Client: What is the target, and where does the binder sit on it?

Consultant: It is a bacterial Fis family transcriptional regulator, possibly just one domain. The site combines a helix bearing hydrophobic and charged side chains with neighboring loops.

Client: Here is the target: MQSMRRIAIVDDNPTERLVLKGFIEDAGFILVAEGASGAEALGICRLNSPDLLIMDVKMPGKDGIEAAEEISRCCPTPIVLLTGCDDEETIKRAADAGVMAYLMKPVRGEEIAPAVELAISRFSEFTALRKENEDLKNTLQARKLIEKAKGLLMEREGMSETESFARIRKISMDKRKSMAEVAEVIIMAFDKGR

And the starting minibinder, 93 residues long: DNRIVERPDLVVALGRSDGYVYLYVRNRELGVAFTFPEDNAHSEEILRLFERIFDEVVAAPPGEIERIMRRAARELRARPDGEDFHESRRVLR

Folding the sequences together gives this model.
């Protein structure tokens, strides 16, 4: 069902890029871009919007971990890093940079599809959890503002809890503002020091 | 050290990367990658073997390439250091 993934590669070794291209195509994916340096990696992601980037760690200048950090901040894209077999420090750096998938060199052709799909799945799950966390934080903040506004209306205007909630809701609907925005205005109206 | 032949019906690449020598052969019917550690005591001998296989494949008729690669893989596995040899193979049909 999802056999047509769009893959980009960044690797400074032209012969290795040719091998990776073959493995990617054999796995049923589409190669949409190639780069020869870590400096190109962010631009490739921005221009091509690949489903995943496969990137060598060891490159002159900007290495693959530095590029992955930049991509994470500027154009989040699933990444599979290619790393040497005895490079424990590099693996630790990749983990600290938040990279969730890597392949040990030499890369076997049969490893490509599983690594790509796992990395995309992990990336999607992480992104969904982060969004859910952000949504929950916004909801909690909105609830705190609404409760405070309700309390002020009850205390200062003599409303019941039900009346205060209904009042905020009516203003929200009439003004086409969120409940939290209305609550914020109400709080500011009773706060002479603001 | 990196050698590439790229023709419409055949790709052959020989090179080194991050502690490994490799030979890659692909045509319409198969894709084969051989690898061997560079830090092995026999790595220069293996590189010469990969170079000979490279030359043989480049010169061969298309129908012989799978046979050449299968024979080469058997010979490499039969060596005393054959446990360090790895073959990744896909028949494309």
């Amino acid at each position: 069902m999802q056999s047509m993934r769009r893959i980009a590669i960044v690797d400074d070794n032209p012969t290795e890029r040719l091998v990776l291209k073959g493995f990617i195509e054999d796995a049923g994916f589409i190669l949409v871009a190639e780069g020869a340096s870590g400096a190109e990696a962010l631009g490739i992601c921005r221009l091509n919007s690949p489903d995943l980037l496969i990137m060598d760690v060891k490159m002159p200048g900007k290495d693959g971990i530095e590029a992955a950090e930049e991509i994470s901040r500027c154009c989040p894209t699933p990444i599979v890093l290619l790393t040497g077999c005895d490079d424990e420090e590099t693996i630790k750096r990749a983990a600290d940079a938040g990279v969730m998938a890597y392949l040990m060199k030499p890369v076997r052709g049969e490893e490509i599809a599983p690594a790509v799909e796992l990395a995309i799945s992990r990336f999607s799950e992480f992104t969904a959890l982060r969004k859910e966390n952000e949504d929950l934080k916004n909801t909690l903040q909105a609830r705190k503002l609404i409760e405070k506004a309700k309390g002020l209306l009850m205390e200062r205007e003599g409303m019941s809890e039900t009346e205060s909630f209904a009042r905020i809701r009516k203003i929200s609907m009439d003004k086409r503002k969120s409940m939290a925005e209305v609550a914020e205005v109400i709080i500011m109206a009773f706060d002479k020091g603001r | 050290d990196n050698r590439i032949v790229e023709r419409p019906d055949l790709v052959v690449a020989l090179g080194r990367s991050d502690g490994y020598v490799y030979l890659y052969v692909r045509n319409r019917e198969l894709g084969v990658a051989f690898t061997f550690p560079e830090d092995n005591a026999h790595s220069e001998e293996i590189l010469r073997l990969f170079e000979r296989i490279f030359d043989e494949v480049v010169a061969a008729p298309p129908g012989e390439i799978e046979r050449i690669m299968r024979r080469a893989a058997r010979e490499l596995r039969a060596r005393p250091d054959g446990e360090d040899f790895h073959e990744s193979r896909r028949v494309l049909r």

How are substitutions in the binder judged?

Consultant: Each is compared with the best design so far. All structures and binding changes are computed from modelled interfaces rather than measured.

Client: What does A13Y do, in the second strand?

Consultant: Predicted binding is far weaker. A13 only grazes target T15 and L18, and with tyrosine the binder has no reliable placement. The ring is probably too bulky here.

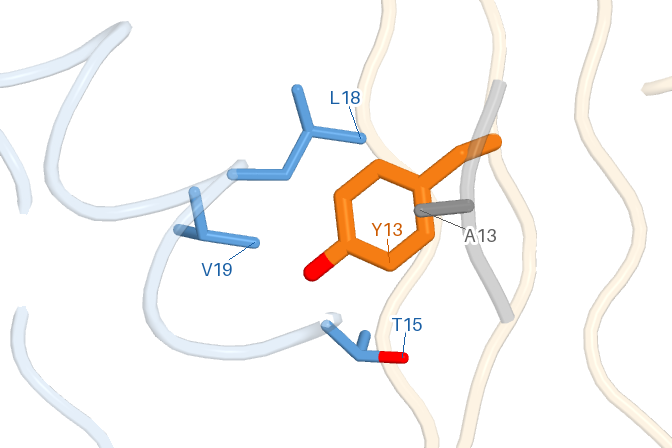
A13Y beside target T15, L18 and V19, with the old side chain gray, the new one orange and target residues blue. Dashes in these pictures mark polar contacts in a single prediction; the discussion ignores those that don't recur across predictions.

Client: And N2L, in a loop near the N-terminus?

Consultant: It underperforms badly in silico. N2 rests against target T15, whereas leucine leaves the docking uncertain. This position may prefer a polar side chain.

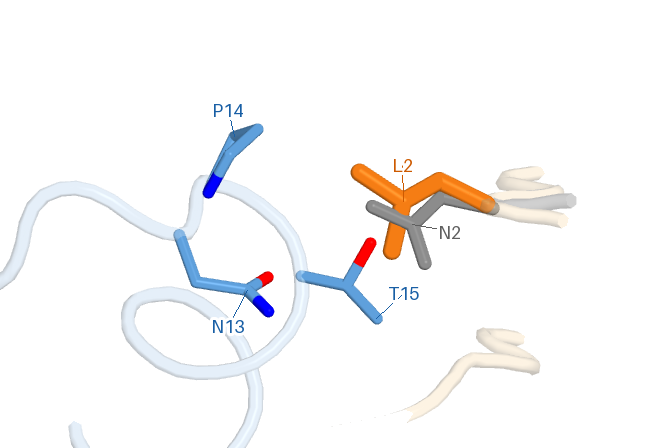
N2L with target N13, P14 and T15.

Client: What about H86Q, in the fifth strand?

Consultant: That design is inferior by the score. H86 lies against target R108 and hydrogen-bonds to it, while glutamine hardly reaches it. The ring seems to supply a fit that a flexible amide cannot. Binder D18 also loses its packing against target K105.

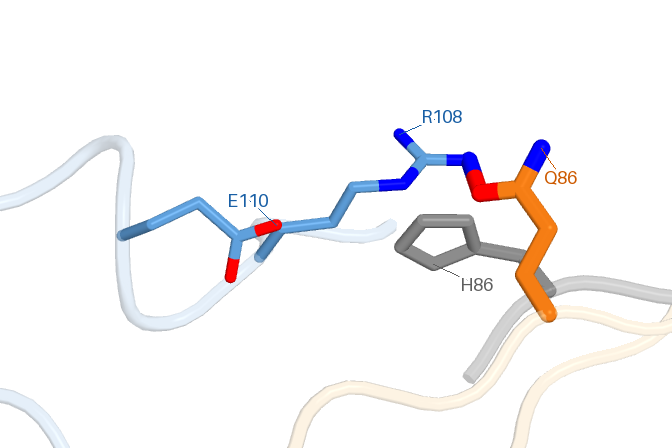
H86Q with target R108 and E110.

Client: R90H, along the same strand?

Consultant: Predicted binding is weaker. Both side chains touch target D26, but only arginine hydrogen-bonds to its backbone, probably thanks to its longer reach.

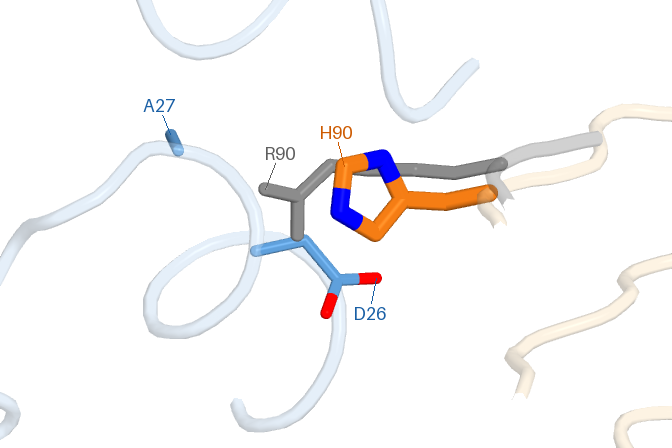
R90H with target D26 and A27.

Client: How does L14K fare, in the second strand?

Consultant: It underperforms in silico. Leucine and lysine both merely brush target T15, so the contacts do not explain the drop.

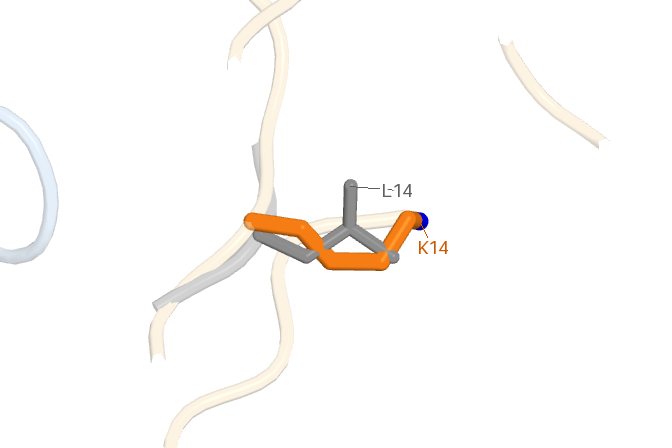
L14K, with no target residue near enough to draw.

Client: What happens with Y24K, in the third strand?

Consultant: The design is far inferior by the score. Y24 covers target V19 and F23, and with lysine no dependable complex emerges. A charged tip is presumably a poor replacement for an aromatic ring on this hydrophobic patch.

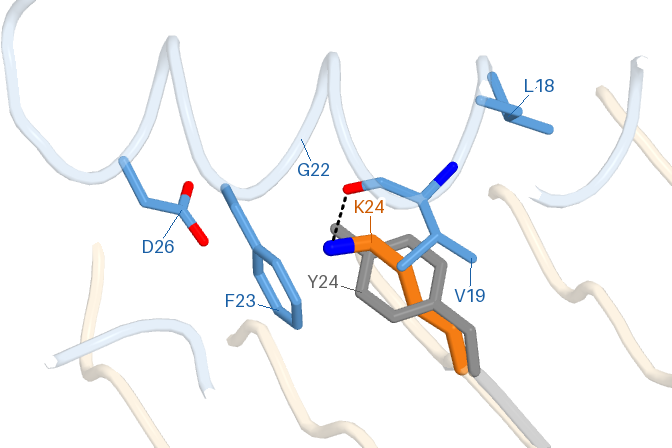
Y24K with target L18, V19, G22, F23 and D26.

Client: And N2T?

Consultant: Predicted binding weakens. Threonine keeps the contact with target T15, though binder D18 stops packing against target K105. The loss is milder than with leucine, which suggests that polarity helps but asparagine's shape matters too.

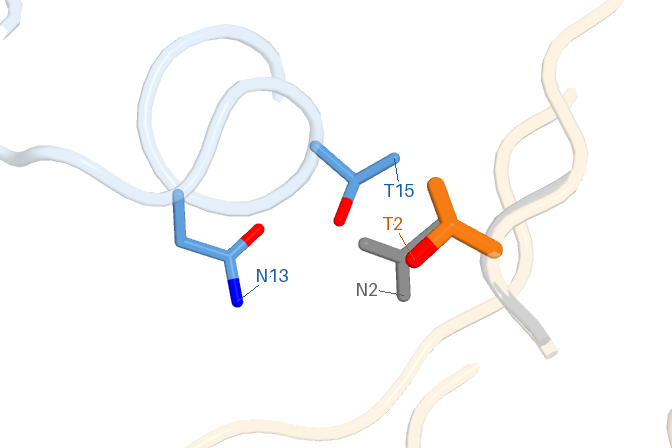
N2T with target N13 and T15.

Client: What about A13L?

Consultant: It is inferior by the score. Leucine presses on target T15 and L18, which alanine only skims, but the nearby polar contacts rearrange. Binder R16 loses its backbone hydrogen bond to target N13, binder S17 trades target K105 for N13, and binder D18 approaches the like-charged target E16. As with tyrosine, extra bulk appears to disturb the fit.

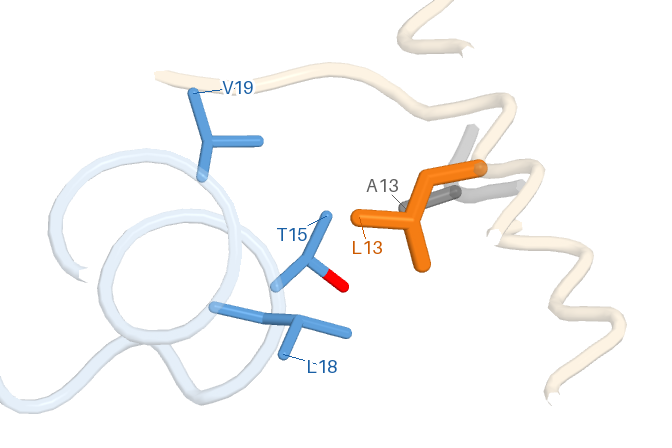
A13L with target T15, L18 and V19.

Client: How does V11E do, in the second strand?

Consultant: It outperforms the starting design in silico and is carried forward. Glutamate keeps valine's contact with target L18 and adds a salt bridge to target K21. Its carbon stem and acidic tip plausibly suit a spot where hydrophobic surface meets positive charge. Binder E6 also settles against target L18, and binder R26 against target G22.

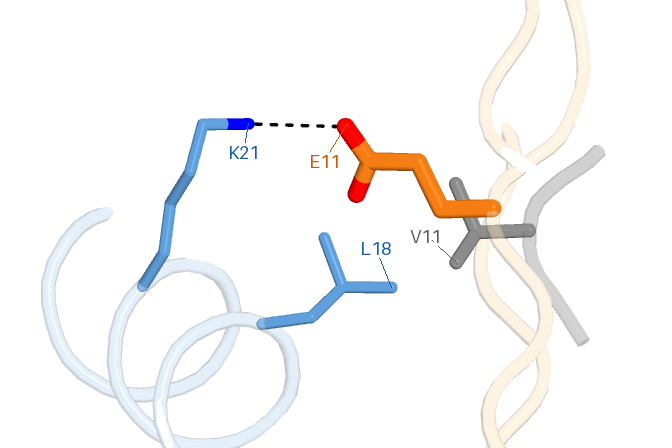
V11E with target L18 and K21.

Client: Then E6K, in the first strand?

Consultant: Predicted binding is much weaker than for the best design so far. E6 lies against target L18, while lysine instead brings a positive charge near target K21. The salt bridge from binder E11 disappears, as does the contact of binder R26 with target G22. Charge repulsion is a likely cause.

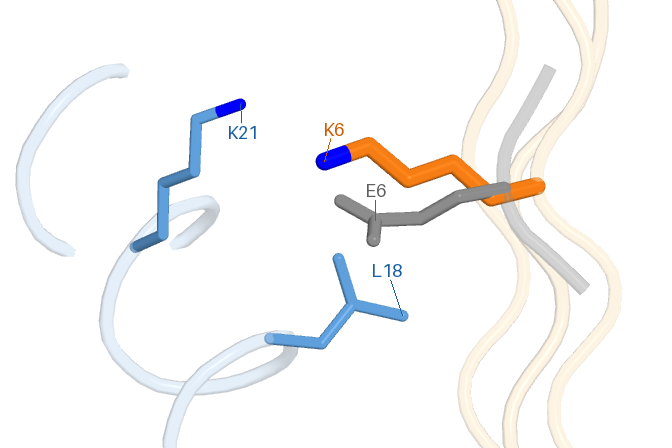
E6K with target L18 and K21.

Client: And I4V, also in the first strand?

Consultant: This one underperforms in silico. In the best design so far, I4 touches target P14 and T15. Valine, a carbon shorter, reaches only T15, so the lost proline contact may account for it.

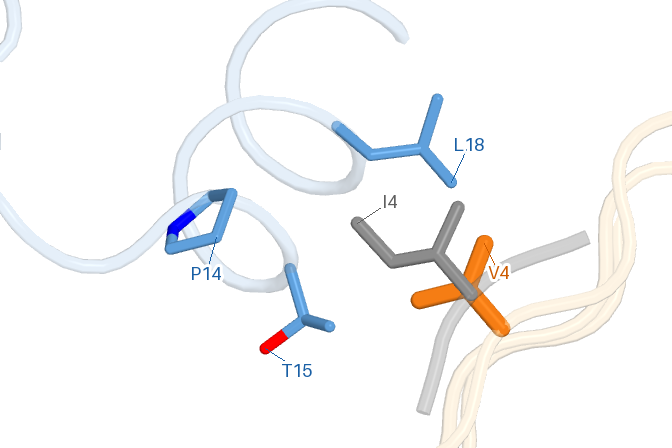
I4V with target P14, T15 and L18.

Client: What about I4T?

Consultant: It is far inferior by the score. Where isoleucine sits against target P14 and T15, threonine leaves the whole binding arrangement in doubt. Since it is about valine's size, its polar hydroxyl probably adds to the cost of shortening.

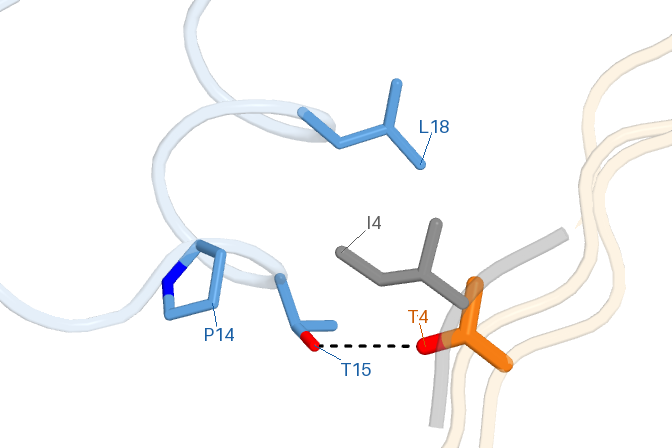
I4T with target P14, T15 and L18.

Client: What does R26Q do, in the third strand?

Consultant: Predicted binding becomes far weaker. R26 lies over target G22 and forms salt bridges with target E25 and D26, despite the like charge of K21 nearby. The glutamine design cannot be placed with confidence, probably because a neutral amide cannot replace those salt bridges.

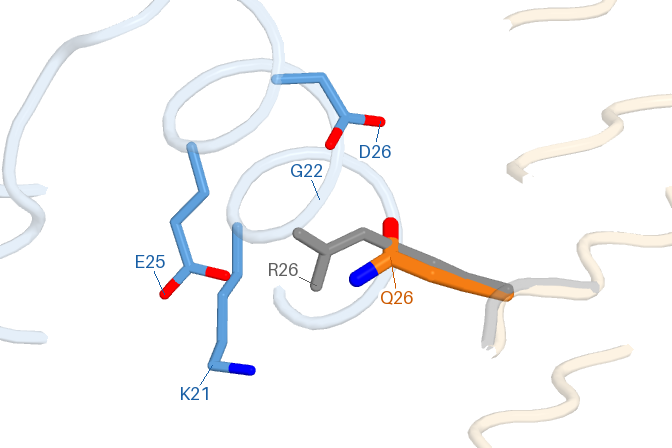
R26Q laid onto the earlier design's pose, with target K21, G22, E25 and D26.

Client: And S88P, in the fifth strand?

Consultant: It is about level by the score, and serine stays. In the best design so far, S88 only grazes target R108 and G109, and proline makes no consistent contact, so there may be little to lose. Elsewhere, binder Y22 and Y24 gain packing while binder N2 and I4 lose contacts.

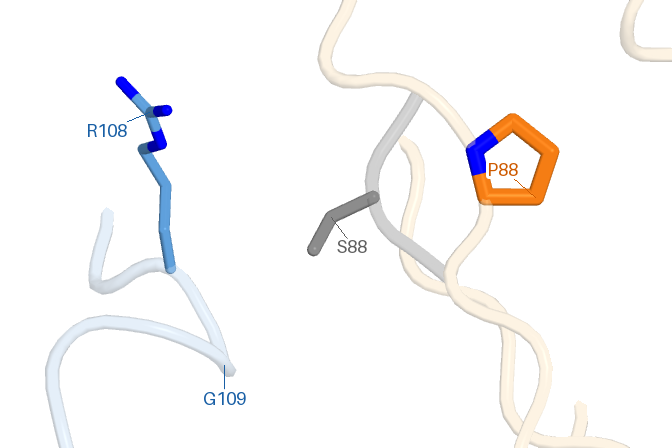
S88P with target R108 and G109.

Client: How about Y22R, in the third strand?

Consultant: Predicted binding is stronger, making V11E+Y22R the best design so far. Y22 touches target T15 and V19 and hydrogen-bonds to T15 and the E16 backbone. Arginine keeps the V19 contact, forms a salt bridge with target E16 and hydrogen-bonds to the backbone of target V107.

Its neighbors adjust too. Binder Y20 meets target E16, binder L14 gains a backbone hydrogen bond to target T15, and binder N2 shifts its packing from T15 to P14. N2 also loses a hydrogen bond to target N13, and binder I4 leaves T15. The gain could come from the new polar contacts or from this wider resettling.

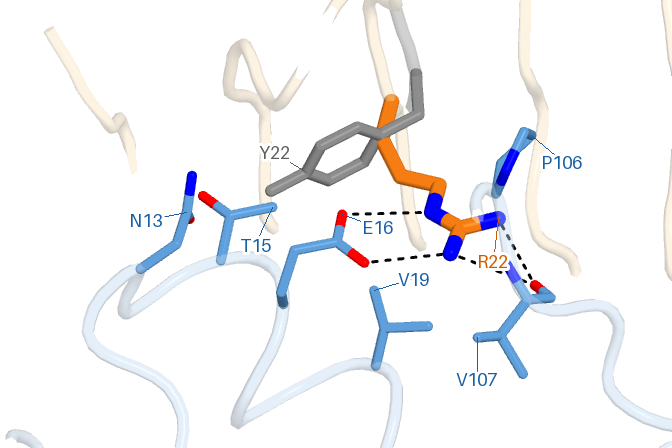
Y22R with target N13, T15, E16, V19, P106 and V107.

Client: And R22L at that position?

Consultant: It performs about the same in silico, so arginine is retained. Leucine gives up the bonds to target E16 and V107 and rests against target T15 and V19, while binder S17 gains a hydrogen bond to E16. The salt bridge therefore looks dispensable. Perhaps either nonaromatic chain fits over V19 more comfortably than tyrosine's ring.

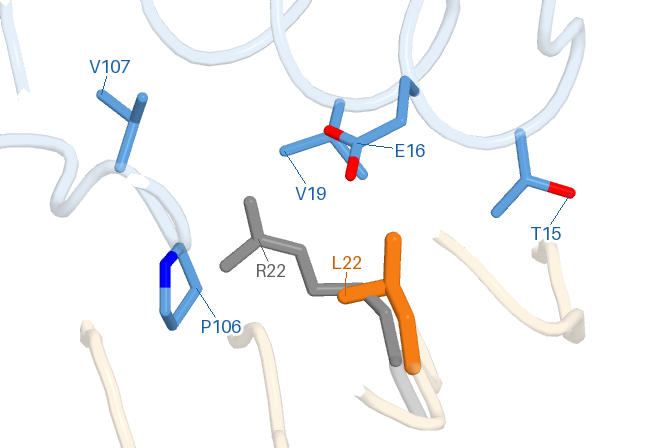
R22L with target T15, E16, V19, P106 and V107.

Client: What does E11D do?

Consultant: Predicted binding is essentially unchanged, and glutamate stays. The shorter aspartate still touches target L18 but loses the salt bridge to target K21. Binder Y24 also leaves target G22, and binder R26 is no longer close to K21. An acidic residue in this area may matter more than that particular salt bridge.

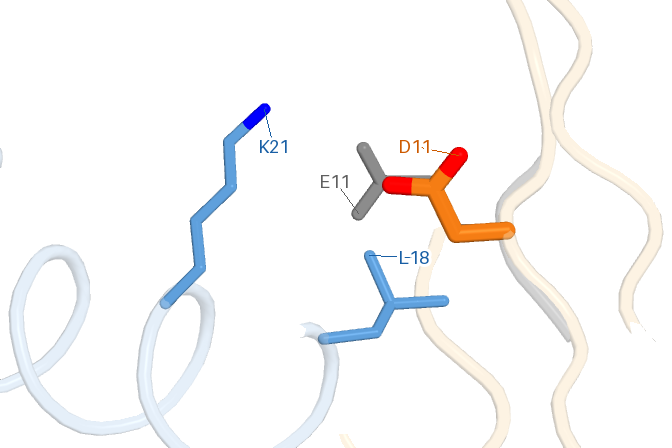
E11D with target L18 and K21.

Client: Which design is best overall?

Consultant: V11E+Y22R. It is far superior to the start by the score, and its interface is predicted with confidence.

Its sequence is: DNRIVERPDLEVALGRSDGYVRLYVRNRELGVAFTFPEDNAHSEEILRLFERIFDEVVAAPPGEIERIMRRAARELRARPDGEDFHESRRVLR

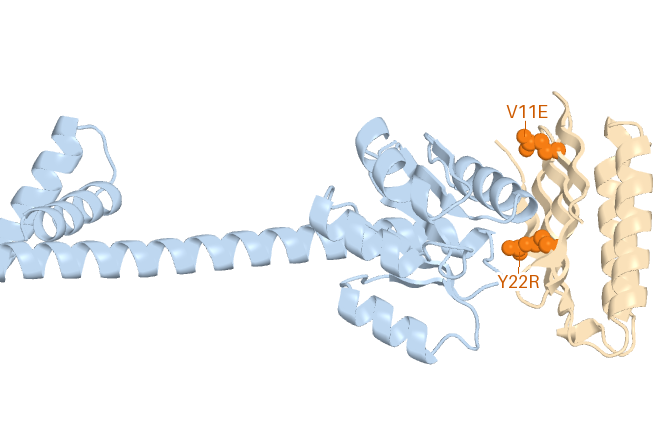
The final complex, with the target pale blue, the binder pale orange and the V11E+Y22R side chains as orange spheres.

Client: So what does this target want from a binder?

Consultant: The predictions favor a sheet that covers the hydrophobic face of the target helix and complements the charges around it. At the center, that means aromatic binder Y24 over target L18, V19 and F23, and arginine or leucine at binder position 22 over V19. Toward one end, they favor a full-length hydrophobic I4 against target P14, with polar N2 beside it.

Around that patch, they favor an acid at binder position 11 near target K21, and positively charged binder R26 facing target E25 and D26. Binder H86 is preferred to glutamine against target R108, and binder R90 to histidine against target D26.

They disfavor bulk at binder position 13, lysine at 6, 14 or 24, a shorter or polar side chain at 4, leucine or threonine at 2, and neutral glutamine at 26.